Client: The target is a plasmid stabilisation system protein from Capnocytophaga.

Target sequence: MKVKWTQEAERNYNDTLDYWDERNGSFSYSDKITKALIDLEKEISIDPYALSYYNKDLNIYRRTILKGKFLVYYKVDKEKNIIEIRHFRSSKQKPLF

Starting nanobody, numbered sequentially along the chain: EVQLVESGGGLVQPGRSLTLSCAASGFSVKHALMGWYRQAPGKQRELVAAIVRVETNYADSVKGRFTISRDNAKNSIYLQMNSLRPEDTALYYCALVFSLLLMFDPSDVNYWGQGTQVTVSS

Computed backbone of the complex, before any changes:
Amino acid sequence: MKVKWTQEAERNYNDTLDYWDERNGSFSYSDKITKALIDLEKEISIDPYALSYYNKDLNIYRRTILKGKFLVYYKVDKEKNIIEIRHFRSSKQKPLF
Amino acid sequence: EVQLVESGGGLVQPGRSLTLSCAASGFSVKHALMGWYRQAPGKQRELVAAIVRVETNYADSVKGRFTISRDNAKNSIYLQMNSLRPEDTALYYCALVFSLLLMFDPSDVNYWGQGTQVTVSS
Repeated sequence: MKVKWTQEAERNYNDTLDYWDERNGSFSYSDKITKALIDLEKEISIDPYALSYYNKDLNIYRRTILKGKFLVYYKVDKEKNIIEIRHFRSSKQKPLF
Repeated sequence: EVQLVESGGGLVQPGRSLTLSCAASGFSVKHALMGWYRQAPGKQRELVAAIVRVETNYADSVKGRFTISRDNAKNSIYLQMNSLRPEDTALYYCALVFSLLLMFDPSDVNYWGQGTQVTVSS
């Protein structure tokens, strides 16, 4: 399935990487975040349901990366064969669920 | 508001080098998945190289000869093309993708540049 990010999810990702780059004075941790997201996108593009938590009320899936440090929320459109990443959050932020 | 402007194409002899540039505006290249595609006459566009942060991917036909890079200060990406061959003759496009899948097809591209022509001929 094709994976696409919403503008909000893009902003979440960019802001997260900027925060860690600035805080650490290096790209080391933000590069780990990007690598983990690359690996997650490959996995969900093949099977979007495995290892995910689903919320019926929001009709949204959640997966985590980096031992639960970050949460990735996505919708699955089977008809269009598209996975849409809607939000990317630190586990220290208020989760959608 | 997103614009991608390629430059650096030209006519060169086999075995020579060229550097392509893609200047971006309307977004930051810093964290973006970007790449270079090429289209030879009568062929479909094919991925040449892609970059996001430190992660890269190259087409097998260019591995060891081409290098993709990013300059955050100039908000640009580059393609260093060494040991050019006649089969590298194509229109080269800069691409921006709202995804992190380094192996993507042309239908996944969100924004294209206008292209810059590279002709390798003796």

Consultant: All structures and binding outcomes here are predictions, and none rests on an experiment.

Client: What does the first trial show, with methionine in place of the binder's His31, in CDR1?

Consultant: Computed binding goes down sharply, so the start remains the incumbent. His31 lies against the target's helical Tyr13, Asn14 and Leu17, hydrogen-bonding to Asp18 and, through its backbone, to Tyr13. Methionine lacks a side-chain donor for Asp18, a possible cause, but this variant gives no reliable structure to inspect.

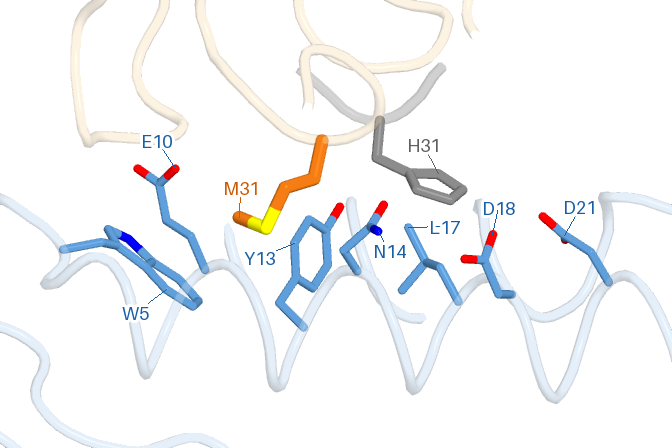
Methionine (orange) in place of binder His31 (gray), with target residues in blue, including Tyr13, Asn14, Leu17 and Asp18. The close-ups each come from a single predicted structure, whose polar contacts are dashed; the discussion ignores those that don't recur across predictions.

Client: And leucine in place of His31?

Consultant: Computed binding goes down, and the mutation is dropped. The binder's placement is again uncertain, though leucine likewise has no polar group to offer the target's Asp18.

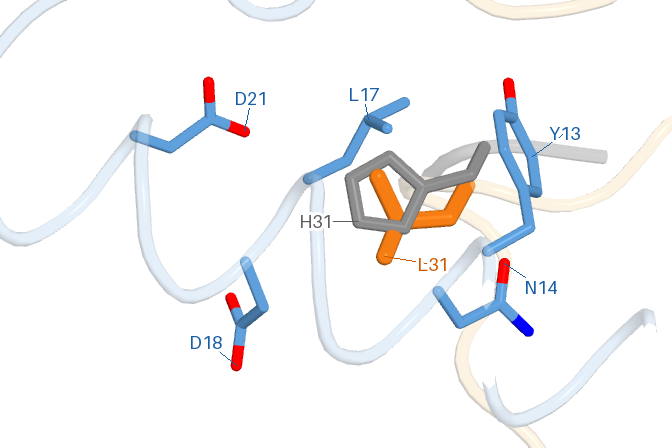
Leucine in place of His31, near target Tyr13, Asn14, Leu17 and Asp18.

Client: What about asparagine in place of His31, with glycine in place of Ser99 in CDR3?

Consultant: Computed binding goes up a great deal, making this the incumbent. Asn31 keeps the bonds to target Tyr13 and Asp18 and adds one to Asn14, as suits an amide that can both donate and accept. Ser99 only grazes the target, whereas the Gly99 backbone bonds to its Glu10. Binder Phe98 trades a backbone bond with target Trp5 for contact with Gln7. This trial alone cannot divide the credit.

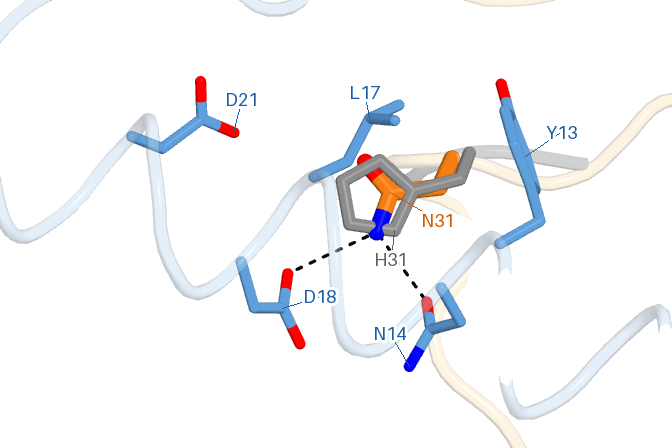
Asparagine in place of His31, near target Tyr13, Asn14, Leu17 and Asp18.

Client: How does asparagine fare in place of Tyr111, in CDR3?

Consultant: Computed binding holds about level, and the incumbent stays. Neither residue makes lasting contact with the target.

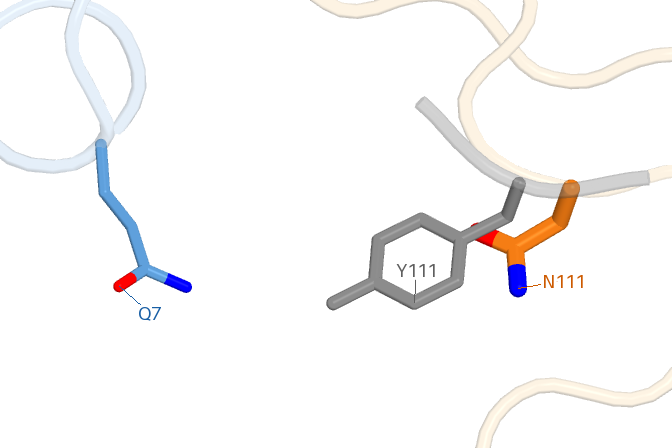
Asparagine in place of Tyr111, with target Gln7.

Client: Histidine in place of Asn31, plus serine in place of Phe98?

Consultant: The pair sends computed binding down. Histidine lacks the hydrogen bond to target Asn14, while serine replaces a ring resting on target Gln7 and Glu10 with a bond to Glu10. The binder's Gly99 also loses its bond to Glu10, and its Lys30 loses a salt bridge to target Asp21. Either mutation could be responsible.

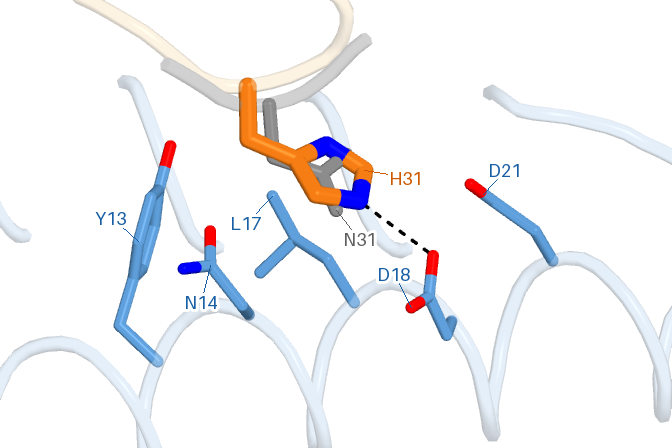
Histidine in place of Asn31, near target Tyr13, Asn14 and Asp18.

Client: Suppose histidine in place of Asn31 comes with tyrosine in place of Val54, in CDR2?

Consultant: Computed binding goes down here too. The bond to target Asn14 is missing again, and tyrosine simply leans on target Asp31 as valine does. Nearby, binder Arg53 lets go of target Leu17 and Asp21, so a disturbed CDR2 may contribute.

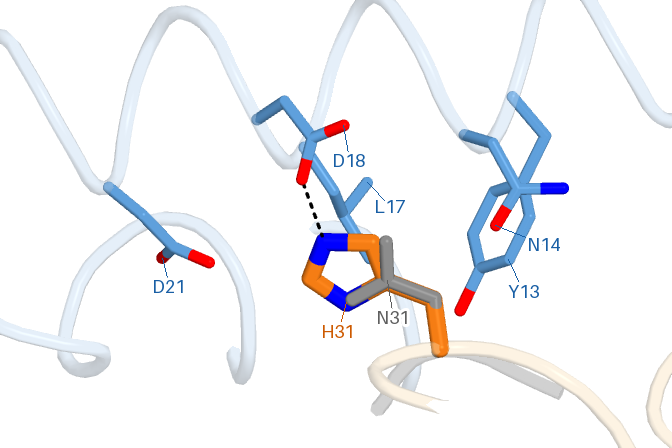
Histidine in place of Asn31, near target Asn14, Leu17 and Asp21.

Client: What happens in CDR3 with leucine in place of Gly99 and tyrosine in place of Asp108?

Consultant: Computed binding goes down. Leu99 touches target Val3 but gives up the backbone bond to Glu10. Tyr108 still rests against target Lys2, without the charge for a salt bridge. The nonpolar contact seems a poor exchange for those polar links.

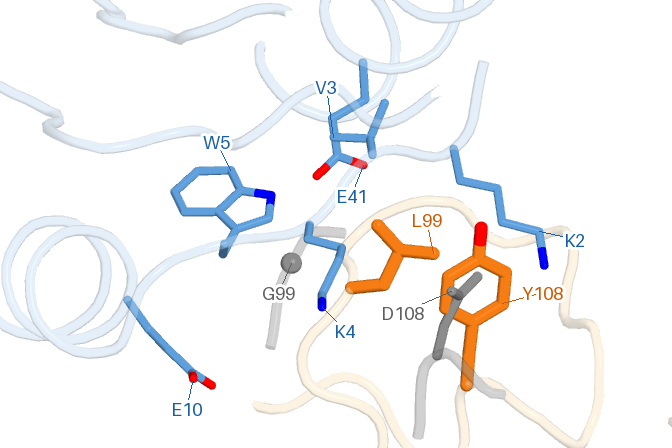
Leucine in place of Gly99 and tyrosine in place of Asp108, near target Lys2, Val3 and Glu10.

Client: And asparagine in place of Leu101, in the same loop?

Consultant: Computed binding goes up, and this variant becomes the incumbent. Leucine contacts target Val3, Glu41 and Lys42, while asparagine merely brushes Glu41. A small polar residue may suit those charged neighbours better, but the contacts themselves do not explain the gain.

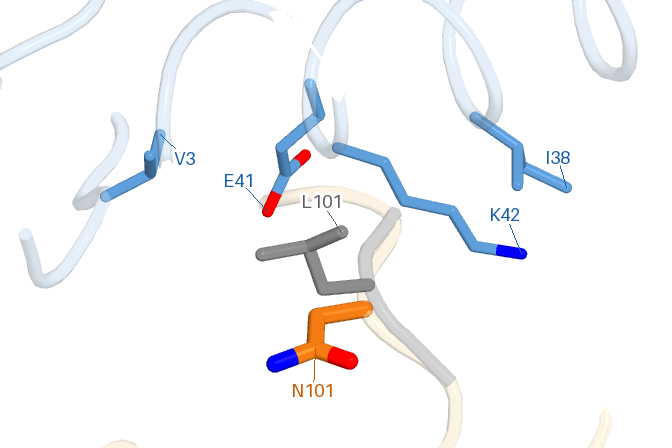
Asparagine in place of Leu101, near target Val3, Glu41 and Lys42.

Client: What about lysine in place of Ala32 in CDR1, with asparagine in place of Leu100 in CDR3?

Consultant: Together they take computed binding down. Lysine reaches target Glu10 for a salt bridge where alanine has no steady partner, and Asn100 hydrogen-bonds to target Tyr13 and Glu41. However, Leu100 sits in a hydrophobic patch of target Trp5, Tyr13, Leu37 and Ile38, and asparagine loses Trp5 and Leu37. Binder Asn31 also parts from Tyr13. The new polar bonds apparently cannot repay these losses.

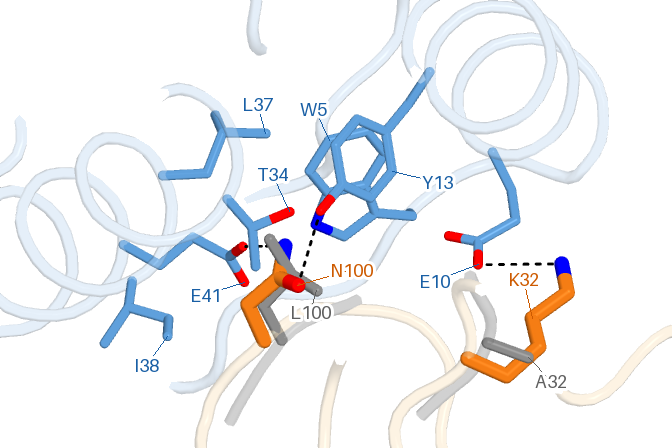
Asparagine in place of Leu100 and lysine in place of Ala32, near target Trp5, Glu10, Tyr13 and Glu41.

Client: Histidine in place of Asn31, with serine in place of Val97 in CDR3?

Consultant: Computed binding goes down. Val97 hardly reaches target Glu10, and serine has no stable contact. The likelier cause is histidine's loss of hydrogen bonding to target Asn14, whose side chain and backbone both engage Asn31 in the incumbent.

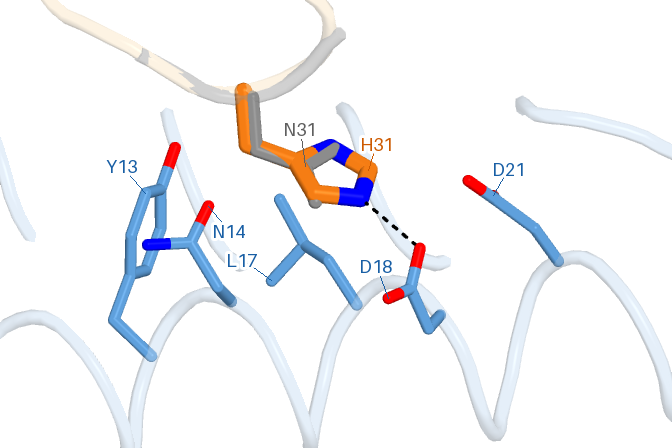
Histidine in place of Asn31, near target Tyr13, Asn14 and Asp18.

Client: How about tryptophan in place of Lys30 in CDR1, and aspartate in place of Gly99?

Consultant: Computed binding goes down steeply. Lys30 forms salt bridges with target Asp18 and Asp21; tryptophan offers only a hydrogen bond to Asp21 and contact with target Phe27. Asp99 loses the backbone bond to target Glu10 and brings negative charge near Glu41. Both mutations look ill suited to this acidic surface.

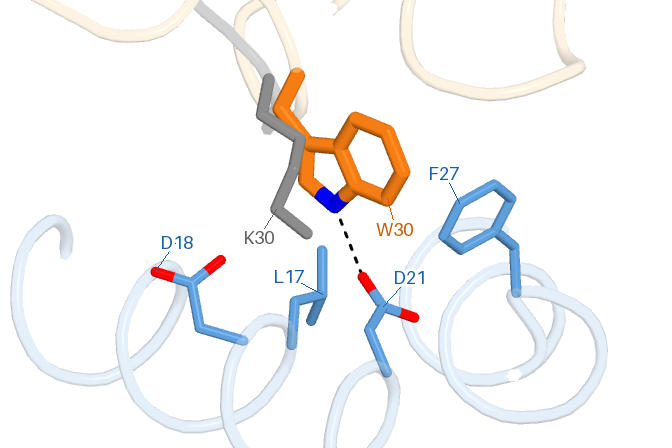
Tryptophan in place of Lys30, near target Asp18, Asp21 and Phe27.

Client: Tyrosine in place of Val97, together with arginine in place of Phe98?

Consultant: That brings computed binding down. Tyrosine finds no steady partner, and arginine only skims target Glu10, where phenylalanine covers both Gln7 and Glu10. Binder Leu100 also loses target Ile38 and its bond to Glu41, although binder Leu102 gains contact with Glu41 and Lys42. The loop may be seated less well.

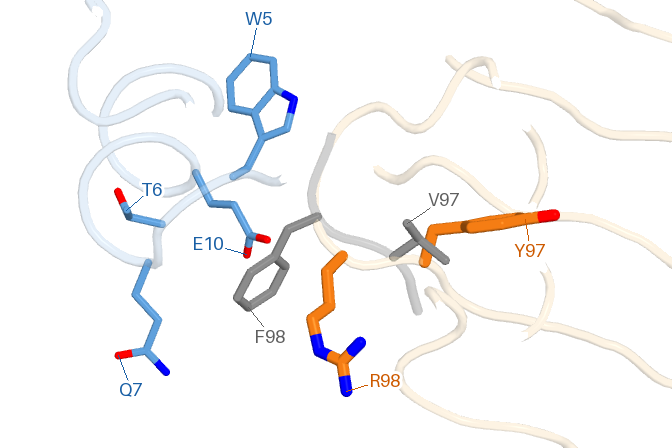
Arginine in place of Phe98 and tyrosine in place of Val97, near target Gln7 and Glu10.

Client: What of glycine in place of Val97 and isoleucine in place of Leu100?

Consultant: Computed binding is essentially unchanged, so neither is kept. Isoleucine covers the same target Trp5, Tyr13, Leu37 and Ile38. The backbone bond to target Glu41 and some of binder Asn31's contacts disappear, but preserving the hydrophobic fit appears to be enough.

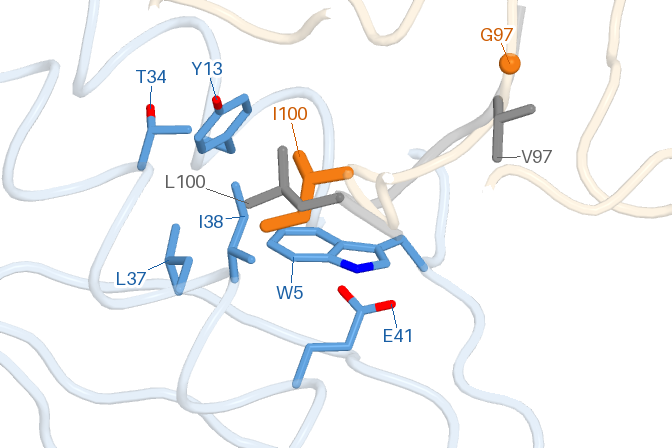
Isoleucine in place of Leu100 and glycine in place of Val97, near target Trp5, Tyr13, Leu37 and Ile38.

Client: And arginine in place of Lys30, with histidine in place of Asn31?

Consultant: Computed binding goes down a long way. Arginine keeps the positive charge yet scarcely engages target Asp18 and Asp21, and histidine again forfeits hydrogen bonding to Asn14. The effects cannot be separated, but side-chain geometry probably matters alongside charge.

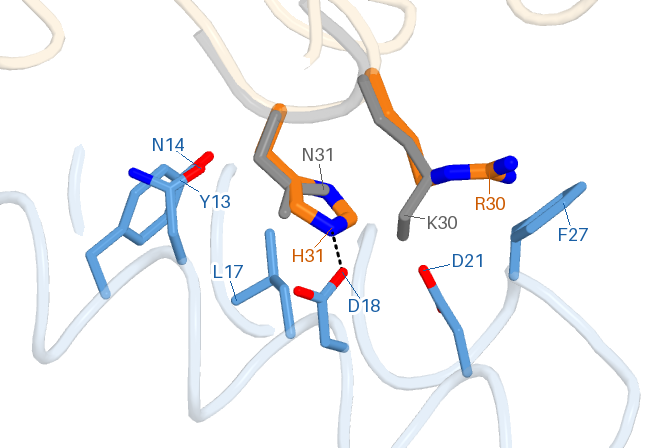
Histidine in place of Asn31 and arginine in place of Lys30, near target Asn14, Asp18 and Asp21.

Client: What follows from glycine in place of Arg53 in CDR2, and serine in place of Asp108?

Consultant: Computed binding stays about the same, leaving the incumbent in place. Arg53 forms salt bridges with target Asp21 and Asp31, bonds to Ser30 and lies along Leu17 and Thr34. Glycine does none of this, and serine loses the bridge to target Lys2. The contacts do not explain why this costs so little.

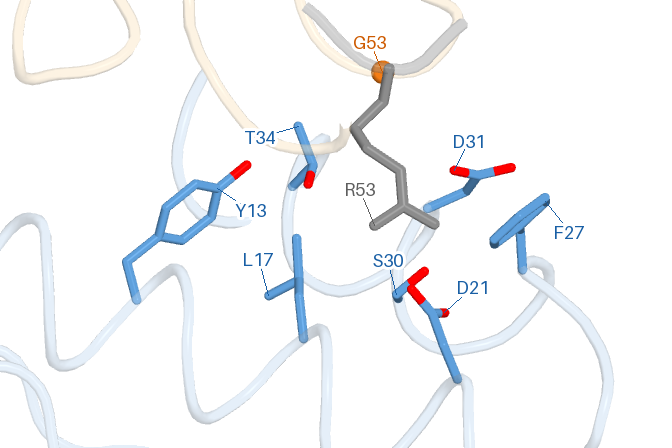
Glycine in place of Arg53, near target Asp21, Ser30, Asp31 and Thr34.

Client: What about asparagine in place of Arg53, alone?

Consultant: Computed binding goes down markedly. Asparagine holds only target Thr34, and binder Asn31 loses its bond to the backbone of target Asn14. The missing salt bridges cannot be the whole reason, since the glycine variant lacks them too, along with that Asn14 bond. The difference remains unexplained.

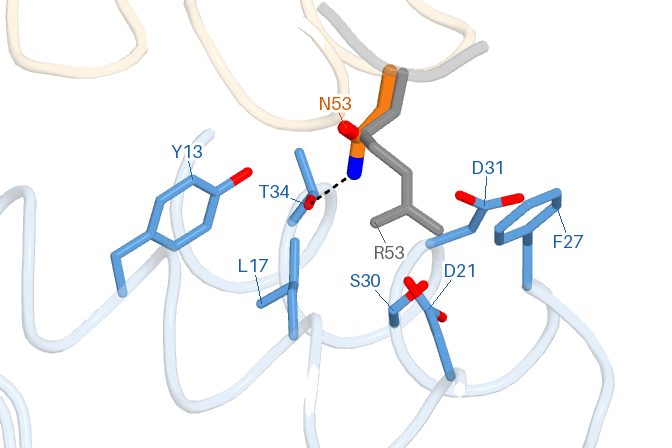
Asparagine in place of Arg53, near target Asp21, Asp31 and Thr34.

Client: Isoleucine in place of Thr56 in CDR2, and glutamate in place of Met103 in CDR3?

Consultant: Computed binding goes up, and both mutations join the incumbent. Neither position steadily touches the target before or after, so any effect is presumably indirect and cannot be assigned to either one.

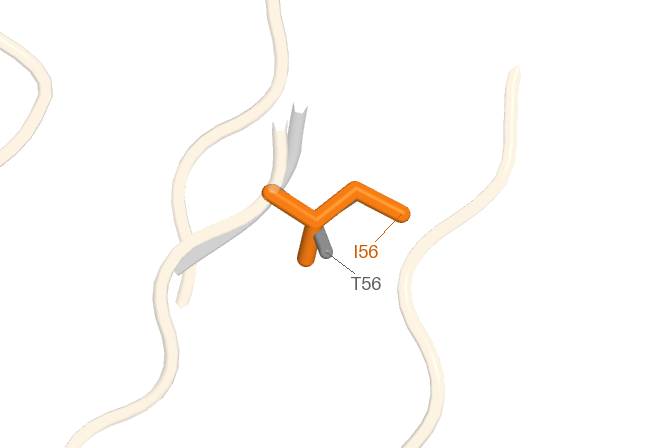
Isoleucine in place of Thr56, with no target residue close enough to show.

Client: How about proline in place of Glu55 in CDR2, with serine in place of Asp105 in CDR3?

Consultant: Computed binding goes down heavily. In the incumbent, Glu55 rests on target Ile38 and Asp105 forms a salt bridge with target Lys2; neither replacement keeps a contact. Binder Val54 also loses target Asp31, and binder Leu100 loses target Trp5. Proline's constrained backbone may distort CDR2, though the lost charge could matter as well.

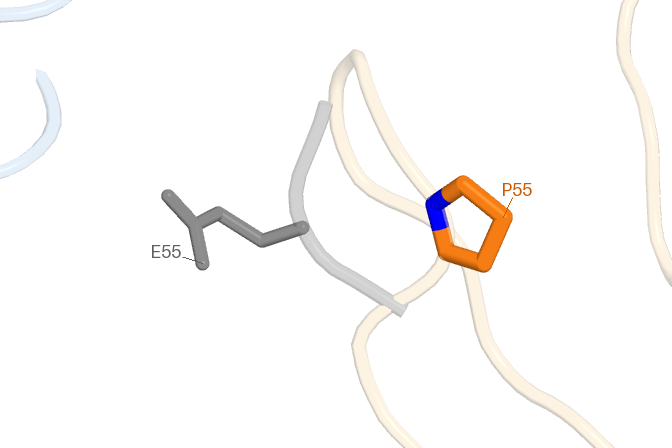
Proline in place of Glu55, with the old binder laid onto the new pose and no target residue close enough to show.

Client: And tryptophan in place of Leu100?

Consultant: Computed binding goes down by a wide margin. Tryptophan keeps leucine's partners and also presses on target Thr34 and Glu41, while binder Asn31 loses its bond to the backbone of target Asn14. The ring may be too bulky to let the rest of the binder sit properly.

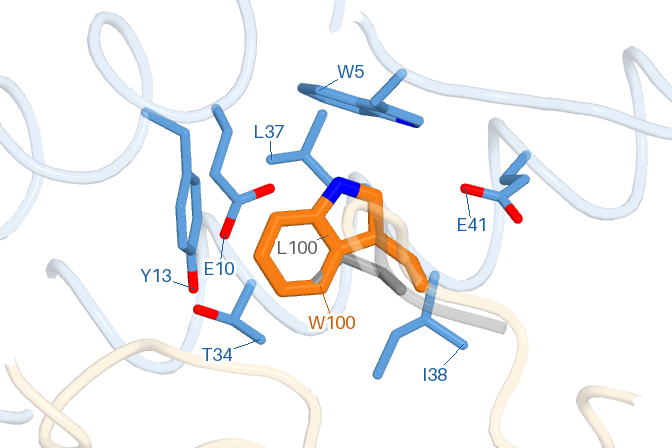
Tryptophan in place of Leu100, near target Trp5, Tyr13, Thr34, Leu37 and Ile38.

Client: Which variant ranks best overall?

Consultant: The one carrying Asn31, Ile56, Gly99, Asn101 and Glu103. Its computed binding is far above the start's, and its interface is predicted with confidence.

Its sequence is: EVQLVESGGGLVQPGRSLTLSCAASGFSVKNALMGWYRQAPGKQRELVAAIVRVEINYADSVKGRFTISRDNAKNSIYLQMNSLRPEDTALYYCALVFGLNLEFDPSDVNYWGQGTQVTVSS

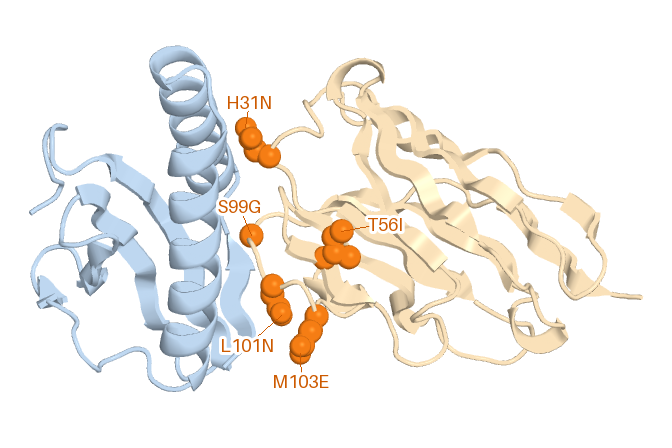
The final complex, with the target pale blue, the binder pale orange and side chains that differ from the start as orange spheres.

Client: So what does this target want from a binder?

Consultant: In CDR1, the predictions favor lysine at 30 facing target Asp18 and Asp21, and asparagine at 31 hydrogen-bonding to Asn14 and Asp18. In CDR3, they favor a medium aliphatic side chain at 100, leucine or isoleucine, against target Trp5, Tyr13, Leu37 and Ile38, and asparagine over leucine at 101.

Paired mutations give less direct support for keeping the binder's Phe98 and Gly99 beside target Glu10, its Glu55 on target Ile38, and its Asp105 by target Lys2. Binder Ile56 and Glu103 are favored together. Arg53 makes extensive contacts, but its importance is unsettled.

The predictions argue against methionine, leucine or histidine at 31, tryptophan at 100 and asparagine at 53. More tentatively, they discourage replacing Lys30, or placing proline at 55, an acid at 99 or a polar residue at 100.